# Mutating an antibody Fv against MtrB

The target was the bacterial transcription attenuation protein MtrB: MYTNSDFVVIKALEDGVNVIGLTRGADTRFHHSEKLDKGEVLIAQFTEHTSAIKVRGKAYIQTRHGVIESEGKK

The starting Fv, numbered sequentially along each chain, was: VH: EVQLVQSGAEVKKPGESLKISCQAFGYNFLIRAIEWIRQMPGQGLEWIGLIFPGFSITNYNENFKGQATLSADKSSSTAYLQWSSLKASDTAMYFCARLSGRRIKKNYLDYWGQGTMVTVSS VL: DVVMTQTPLSLPVTPGEPASISCTSGQSLVDSDGNSFLHWYLQKPGQSPKLLIYKASNRASGVPDRFSGSGSGTDFTLKISRVEAEDVGVYFCSQSLKLPITFGQGTKLEIK

Predicted complex (target, then binder):
């Protein structure tokens, strides 16, 4: 059962931002990924199959608890 | 079953304001954007803007900034379009529609409301 | 804004005959992954628009296979292999690659 409140909004601040859906448990498992180019916005939902979301690249991440800025490429 | 139900037709005078509703059924309202489109009589379709209800995040067509205001009531799964200071040229059918995915661009409108006719005349 | 141009604007067709509608965009609608963000909607008389074709060539659920879409980049075509009476309405192309979302002027298909 998905809950109405389990999501984040991700805005890419550079090209090539990857948003990776993971299943966390005893082992972390890769589920899927999406590539965002600069200025694209994704609504990323946590589900039974996506219990964690990893963002690679510079992005603005809005959560119910506040805003996070991820770091860009090294 | 996904369904968008809009409020009824309205007849307005120039200078009055408008507030029309779009109630969503059959899906998680908080994780899909609602888009608003108008169709003036005998003319094509014009995008007004979108709202993501989960955080009340909006994006507007520049042509309608300052006139249109989008909002949502999470508890009733209802999106609203408000229009200030109506002109006769704002006479149109107003549609709400659901965005097919979770990207605000690069998607399409998979379900549409039935439309709300707004007539603005002296 | 991306300008969308449809031709023809009026399309009278004899039942059973094919029909073709053209949509041209002022900019390429292909993203870095090769997808064309051009969609077709049908507005039947007295109804709201409904999705017909998405991403140039994919039929929406419940859409008969007599409808097909083709094209890439800036030039797109919607074809109906054999027009039926229920196909009457206004066909709109739309792009979703850039905001604001923009639509063609519409093509009114009528039975002669």
């Amino acid at each position: 059962m998905y809950t109405n409140s389990d999501f984040v909004v991700i805005k890419a601040l550079e090209d090539g931002v990857n948003v990776i859906g993971l299943t966390r448990g005893a082992d972390t498992r890769f589920h899927h990924s999406e590539k965002l180019d600069k200025g694209e916005v994704l609504i990323a939902q946590f589900t039974e199959h996506t219990s964690a979301i990893k963002v690679r690249g510079k992005a603005y991440i809005q959560t119910r608890h506040g805003v996070i800025e991820s770091e860009g490429k090294k | 079953e996904v369904q968008l139900v809009q409020s009824g037709a309205e007849v307005k005078k120039p200078g009055e304001s408008l507030k029309i509703s779009c109630q969503a059924f059959g899906y998680n309202f908080l994780i899909r954007a609602i888009e608003w489109i108008r169709q003036m009589p005998g003319q094509g379709l014009e995008w007004i803007g979108l709202i993501f209800p989960g955080f009340s995040i909006t994006n507007y067509n520049e042509n309608f900034k300052g006139q249109a205001t989008l909002s949502a009531d999470k508890s009733s799964s209802t999106a609203y379009l408000q229009w200030s200071s109506l002109k006769a040229s704002d006479t149109a059918m107003y549609f709400c529609a659901r965005l097919s995915g979770r990207r605000i661009k690069k998607n399409y409108l998979d379900y549409w409301g039935q439309g709300t006719m707004v007539t603005v005349s002296s | 804004d991306v300008v969308m141009t449809q031709t023809p604007l009026s399309l009278p067709v004899t039942p059973g005959e094919p029909a073709s509608i053209s949509c041209t965009s002022g900019q390429s609608l292909v993203d870095s992954d090769g997808n064309s963000f051009l969609h077709w909607y049908l507005q039947k008389p007295g109804q709201s628009p409904k999705l017909l074709i998405y991403k140039a060539s994919n039929r929406a659920s419940g859409v008969p296979d007599r409808f097909s879409g083709s094209g890439s980049g800036t030039d797109f075509t919607l074809k109906i292999s054999r027009v039926e009476a229920e196909d009457v309405g206004v066909y709109f192309c739309s792009q979703s690659l850039k905001l604001p979302i923009t639509f063609g002027q519409g093509t009114k298909l009528e039975i002669k």

All structures and binding changes described here were computational predictions rather than experimental observations.

## Heavy F55L

The first mutant replaced heavy Phe55, in CDR-H2, with leucine. The starting design, the incumbent at this stage, could not be placed reliably on the target, so Phe55 had no assignable partners.

Predicted affinity was essentially unchanged, and the mutation was not kept. Leucine gave up the aromatic ring while remaining hydrophobic, but the complex was still too uncertain to show whether that altered any packing.

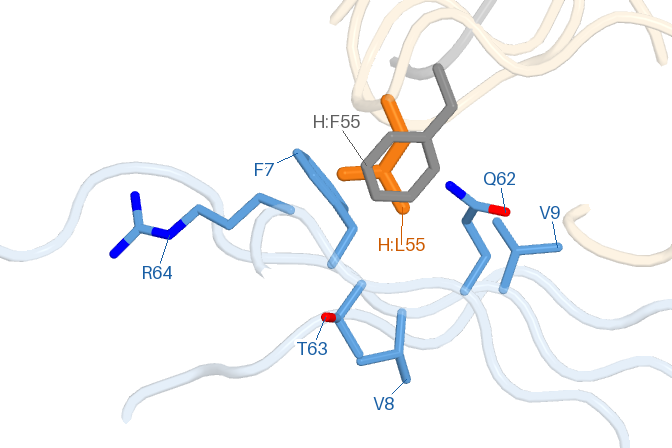
Heavy F55L near target Phe7, Val9 and Gln62 to Arg64, with the old side chain in gray, the new one in orange and the target's residues in blue. In every panel, a dashed line is a polar contact in that particular model; the discussion ignores those that don't recur across predictions.

## Heavy F55I

The same phenylalanine, still without known partners, was next changed to isoleucine. This mutant was inferior by the score, and the starting design remained the incumbent.

Again there was no dependable binding geometry. Leucine and isoleucine are similar in size and hydrophobicity, so the difference may have come from shape: isoleucine branches at the beta carbon, which can crowd the backbone in a turn.

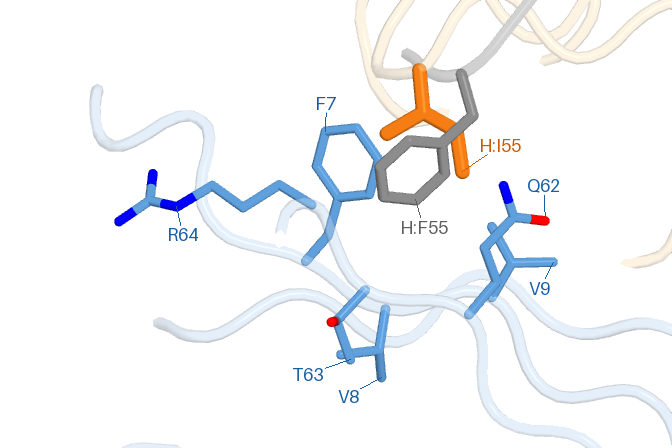
Heavy F55I with target Phe7, Val8, Val9, Gln62, Thr63 and Arg64.

## Heavy L30V/light D33E

This mutant shortened heavy Leu30 in CDR-H1 to valine and lengthened light Asp33 in CDR-L1 to glutamate. Neither original residue had contacts that could be trusted.

The pair was computed to be roughly neutral and was set aside. Both mutations preserved the chemical character of their positions, and the Fv still found no settled place on MtrB. Two small effects might also have canceled, since neither was tested alone.

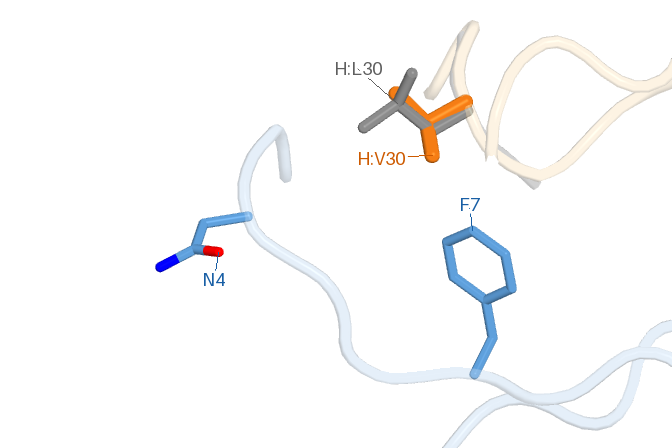
Heavy L30V with target Asn4 and Phe7.

## Heavy R102Y

In CDR-H3, heavy Arg102 was replaced with tyrosine. Like the rest of the starting paratope, the arginine had no defined contacts. Predicted affinity increased, and this mutant became the incumbent.

The model now placed the Fv with confidence. Heavy Tyr102 packed against target Ile43 and Gln45, and its backbone hydrogen-bonded to the backbone of Ile43, in a strand of the target. Arginine could in principle have made that same bond, so the advantage probably lay in the side chain. A flat, uncharged ring would be a better neighbor for isoleucine than a flexible cation, and it may have steadied the loop against the strand.

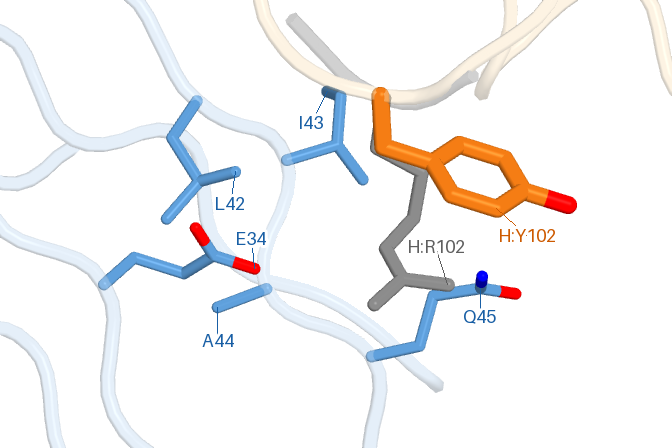
Heavy R102Y with target Glu34, Leu42, Ile43, Ala44 and Gln45.

## Heavy F55R

On the Tyr102 background, heavy Phe55 was changed to arginine. In the incumbent, its ring lay against target Phe7, Val9, Gln62, Thr63 and Arg64.

The mutant was predicted to bind more weakly and was discarded. Its position on the target became uncertain, leaving no new contacts to inspect. A likely explanation was that a positive charge fitted poorly beside the nonpolar Phe7 and Val9 and would also have been repelled by target Arg64.

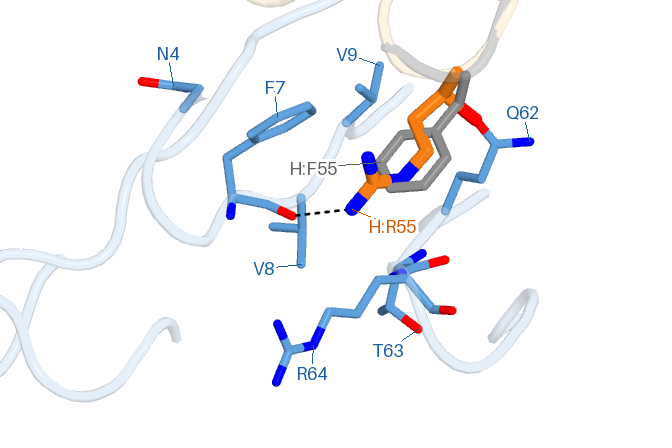
Heavy F55R with target Asn4, Phe7, Val9 and Gln62 to Arg64.

## Heavy Y102R/K105N

Here heavy Tyr102 went back to arginine while heavy Lys105, also in CDR-H3, became asparagine. The tyrosine had held target Ile43 and Gln45. The lysine had formed salt bridges with target Asp37 and Glu40 and rested against the latter.

The combination was computed to be unfavorable, so the incumbent stood. The defined binding mode disappeared. The reversion could have accounted for this by itself, because none of the designs with Arg102 had docked convincingly. The result therefore said little about asparagine at 105.

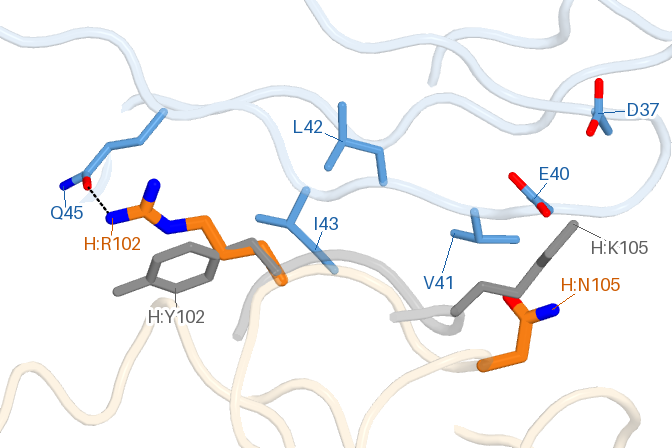
Heavy Y102R/K105N with target Asp37, Glu40 to Ile43, and Gln45.

## Heavy F29K

Heavy Phe29, a CDR-H1 residue that made no consistent contact with MtrB, was mutated to lysine. The change was expected to reduce affinity and was not carried forward.

The complex could no longer be modelled reliably, which lost target contacts at this position could not explain. A hydrophobic residue in this part of CDR-H1 commonly points into the antibody domain and supports the loop. Lysine may have disturbed that support, and with it the presentation of the neighboring residues.

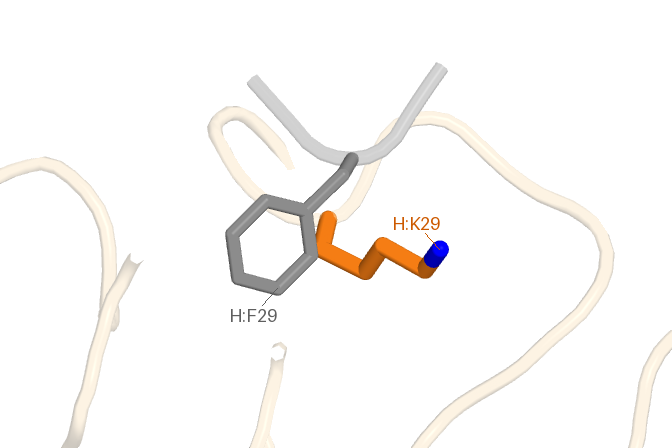
Heavy F29K, with no target residue close enough to be drawn.

## Heavy L30W

The adjacent heavy Leu30, which packed against target Tyr2 and Phe7, was replaced with tryptophan. Predicted affinity decreased, and the Tyr102 design remained the incumbent.

No clear docking arrangement survived. Although two aromatic neighbors might seem to invite another ring, the rigid indole was possibly too large for the space that leucine had occupied.

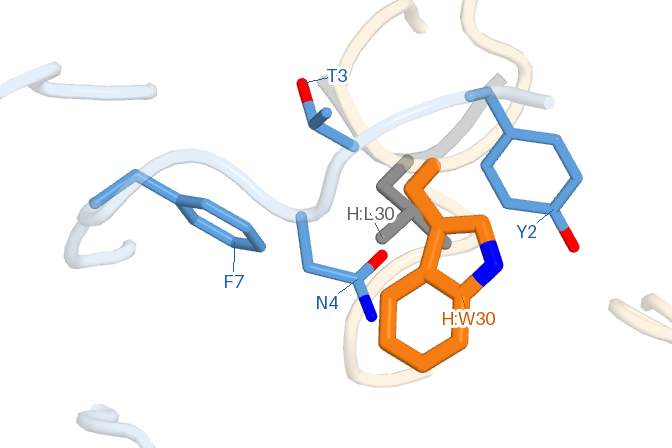
Heavy L30W with target Tyr2, Thr3, Asn4 and Phe7.

## Heavy N59Y

This mutant put tyrosine in place of heavy Asn59, a CDR-H2 residue that hydrogen-bonded to the backbone of target Gly39. It was about equal to the incumbent by the score and was not adopted.

Tyr59 only grazed target Val41, and the Fv shifted on the target. Heavy Lys106 gained salt bridges to target Asp37 and Glu40, along with packing against Glu40. Meanwhile heavy Ile57 lost its packing on target Val41, heavy Arg103 on target Leu42, and heavy Ile104 on target Glu40. The gains and losses apparently balanced, suggesting that the Asn59 hydrogen bond was replaceable.

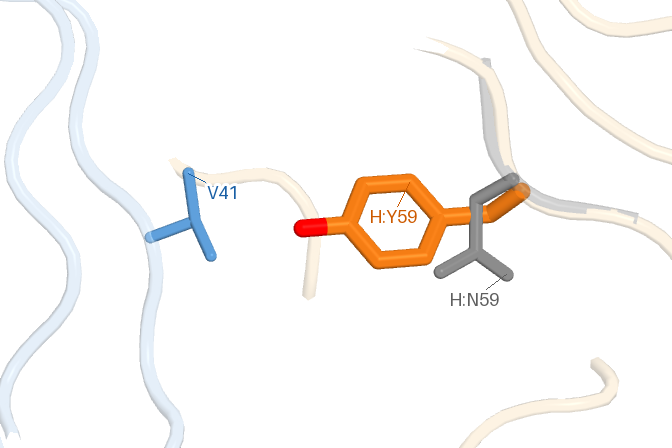
Heavy N59Y with target Val41, the old binder laid onto the new pose.

## Heavy L30E/I104F

Two loops changed together: heavy Leu30 became glutamate, and heavy Ile104 in CDR-H3 became phenylalanine. The leucine had touched target Tyr2 and Phe7. The isoleucine had packed against target Glu40 and Val41 and shared a backbone hydrogen bond with Val41.

This double mutant was predicted to bind more tightly and took over as the incumbent. Glu30 gave up Tyr2 but stayed against Phe7 and formed a salt bridge with target Arg64. Phe104 kept the backbone bond and now packed on Val41 and Ile43. Both were chemically sensible matches, an acid reaching a base and a ring covering two aliphatic side chains, but their contributions could not be separated.

The Fv also moved. Heavy Lys106 engaged target Asp37 and Glu40, while heavy Lys105 lost its bridge to Asp37, and the Ile57 and Arg103 contacts with target Val41 and Leu42 were again lost. Much the same rearrangement had brought no net gain with N59Y, which pointed to the new side chains as the likelier source of the benefit.

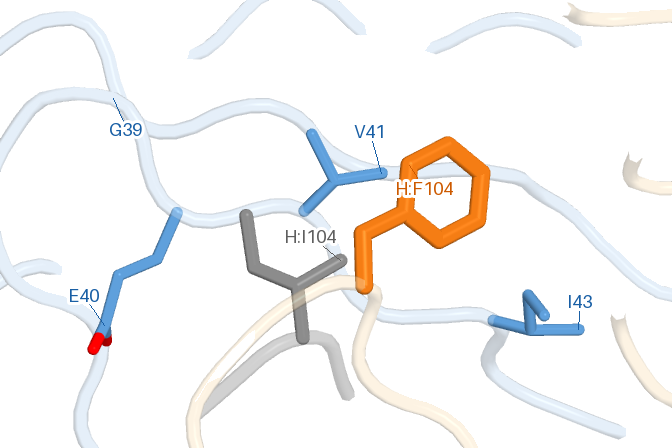
Heavy I104F with target Gly39, Glu40, Val41 and Ile43.

## Heavy F55W

Heavy Phe55, still seated among target Phe7, Val9, Gln62, Thr63 and Arg64, was enlarged to tryptophan. Predicted affinity decreased sharply, and the mutation was rejected.

Trp55 touched the same five residues, but the salt bridge between heavy Glu30 and target Arg64 was gone. Since positions 30 and 55 both contacted that arginine, the larger ring may have pushed it away from the glutamate. Taken with the earlier substitutions, this suggested that the site was sensitive to size and shape as well as charge.

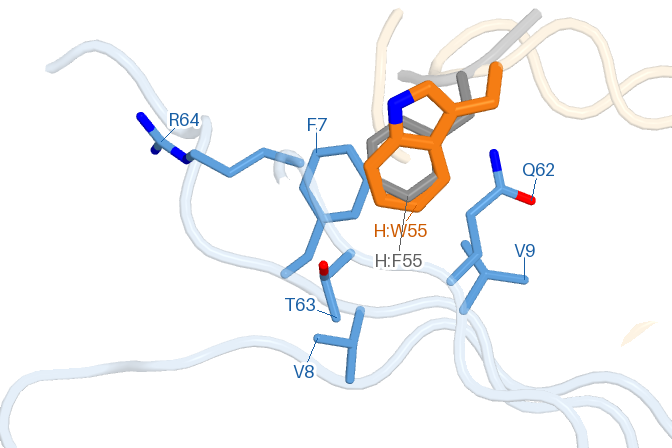
Heavy F55W with target Phe7, Val8, Val9, Gln62, Thr63 and Arg64.

## Heavy K106I

Isoleucine was substituted for heavy Lys106 in CDR-H3. In the incumbent, this lysine bridged to both Asp37 and Glu40 of the target and lay along Glu40.

The mutation was computed to be strongly unfavorable and was dropped. The model lost confidence in how the proteins met. Isoleucine could offer nothing to two carboxylates, so the loss of charge pairing was the most plausible cause.

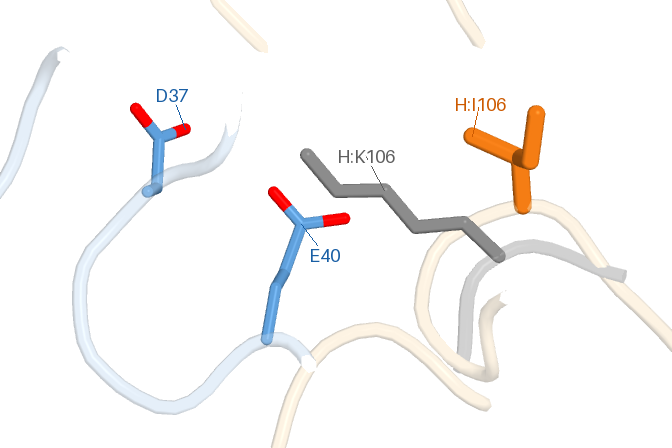
Heavy K106I with target Asp37 and Glu40.

## Heavy F104H

Heavy Phe104, which covered target Val41 and Ile43 and hydrogen-bonded to Val41 through its backbone, was changed to histidine. The mutant was far inferior by the score, leaving the incumbent in place.

It had no well-defined bound orientation. Histidine is aromatic, but it is smaller and much more polar than phenylalanine. Because both isoleucine and phenylalanine had supported a defined complex, hydrophobicity seemed to matter more here than simply having a ring.

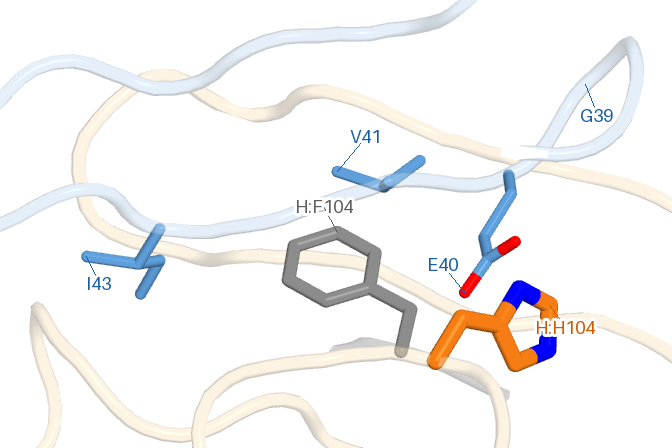
Heavy F104H with target Gly39, Glu40, Val41 and Ile43.

## Heavy K105Q

Heavy Lys105 was mutated to glutamine. Since the shift that accompanied L30E/I104F, this lysine had only packed against target Glu40, with Lys106 making the salt bridges at that spot.

The mutation was expected to enhance affinity greatly, and the mutant became the incumbent. Gln105 kept the Glu40 packing and added hydrogen bonds to the backbone of target Gly39 and Val41. Heavy Arg103 also gained packing against target Leu36. An amide can both donate and accept hydrogen bonds, which probably suited this exposed backbone better than a charge without a close partner. The earlier asparagine mutant was no real counterexample, as it had also lacked Tyr102.

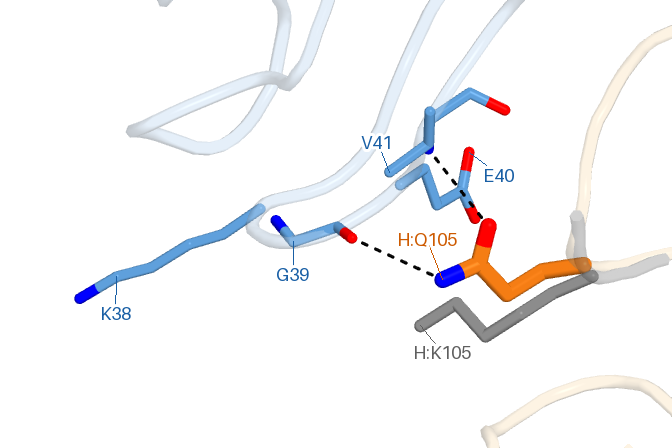
Heavy K105Q with target Lys38, Gly39, Glu40 and Val41.

## Heavy G54T/I57L

Two CDR-H2 residues flanking Phe55 were changed, heavy Gly54 to threonine and heavy Ile57 to leucine. The glycine had only brushed target Phe7, and the isoleucine had packed on target Val9.

This mutant was predicted to bind much more weakly, and neither mutation was kept. Thr54 now packed against Phe7 and Leu57 still touched Val9, but heavy Glu30 lost both its Phe7 contact and its salt bridge to target Arg64. The added threonine side chain may have displaced the glutamate or strained a turn that needed glycine, although the leucine could not be ruled out as a cause. As with F55W, a large predicted loss coincided with breaking that bridge.

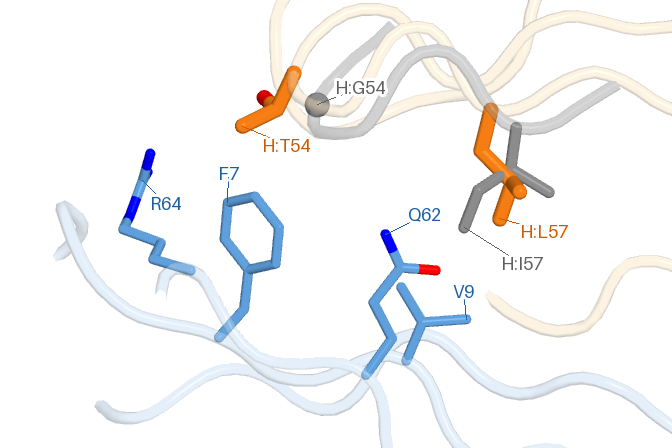
Heavy G54T/I57L with target Phe7, Val9, Gln62 and Arg64.

## The final design

The best design carried heavy L30E/R102Y/I104F/K105Q and an unchanged light chain. It had a confidently modelled interface and was far superior to the start by the score.

Its sequence was: VH: EVQLVQSGAEVKKPGESLKISCQAFGYNFEIRAIEWIRQMPGQGLEWIGLIFPGFSITNYNENFKGQATLSADKSSSTAYLQWSSLKASDTAMYFCARLSGYRFQKNYLDYWGQGTMVTVSS VL: DVVMTQTPLSLPVTPGEPASISCTSGQSLVDSDGNSFLHWYLQKPGQSPKLLIYKASNRASGVPDRFSGSGSGTDFTLKISRVEAEDVGVYFCSQSLKLPITFGQGTKLEIK

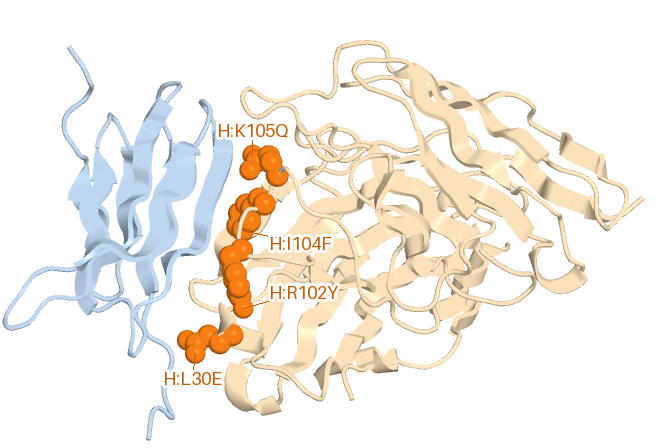
The whole final complex, with the target in pale blue, the binder in pale orange and the side chains that differ from the start as orange spheres.

## What MtrB wanted from a binder

The predictions favored a CDR-H3 that ran along the target strand from Gly39 to Gln45. Heavy Tyr102 and Phe104 made backbone hydrogen bonds to it and covered Val41 and Ile43 with their rings, while the neutral amide of heavy Gln105 suited the backbone at Gly39 and Val41. Positive charge was favored where it had acidic partners, with heavy Lys106 meeting target Asp37 and Glu40. Heavy Arg103, never varied, similarly paired with target Glu34 and Glu40.

A second patch centered on target Phe7 and Val9, which were covered by heavy Ile31, Phe52, Phe55 and Ile57. Nothing tried at 55 improved on phenylalanine. An acid at heavy 30 appeared to suit target Arg64, though it was introduced only alongside Phe104. At the margins, heavy Asn28 hydrogen-bonded to target Ser5 and light Ser32 to target Lys35, while heavy framework Lys74 remained close to the like charge of Arg64, an untested possible liability.

The predictions disfavored tryptophan at heavy 30 or 55, isoleucine at 55, arginine at 55 or 102, histidine at 104, and a hydrophobic replacement for Lys106. They also argued against putting a charge at the seemingly structural Phe29, and against changes in CDR-H2 that pulled heavy Glu30 away from target Arg64.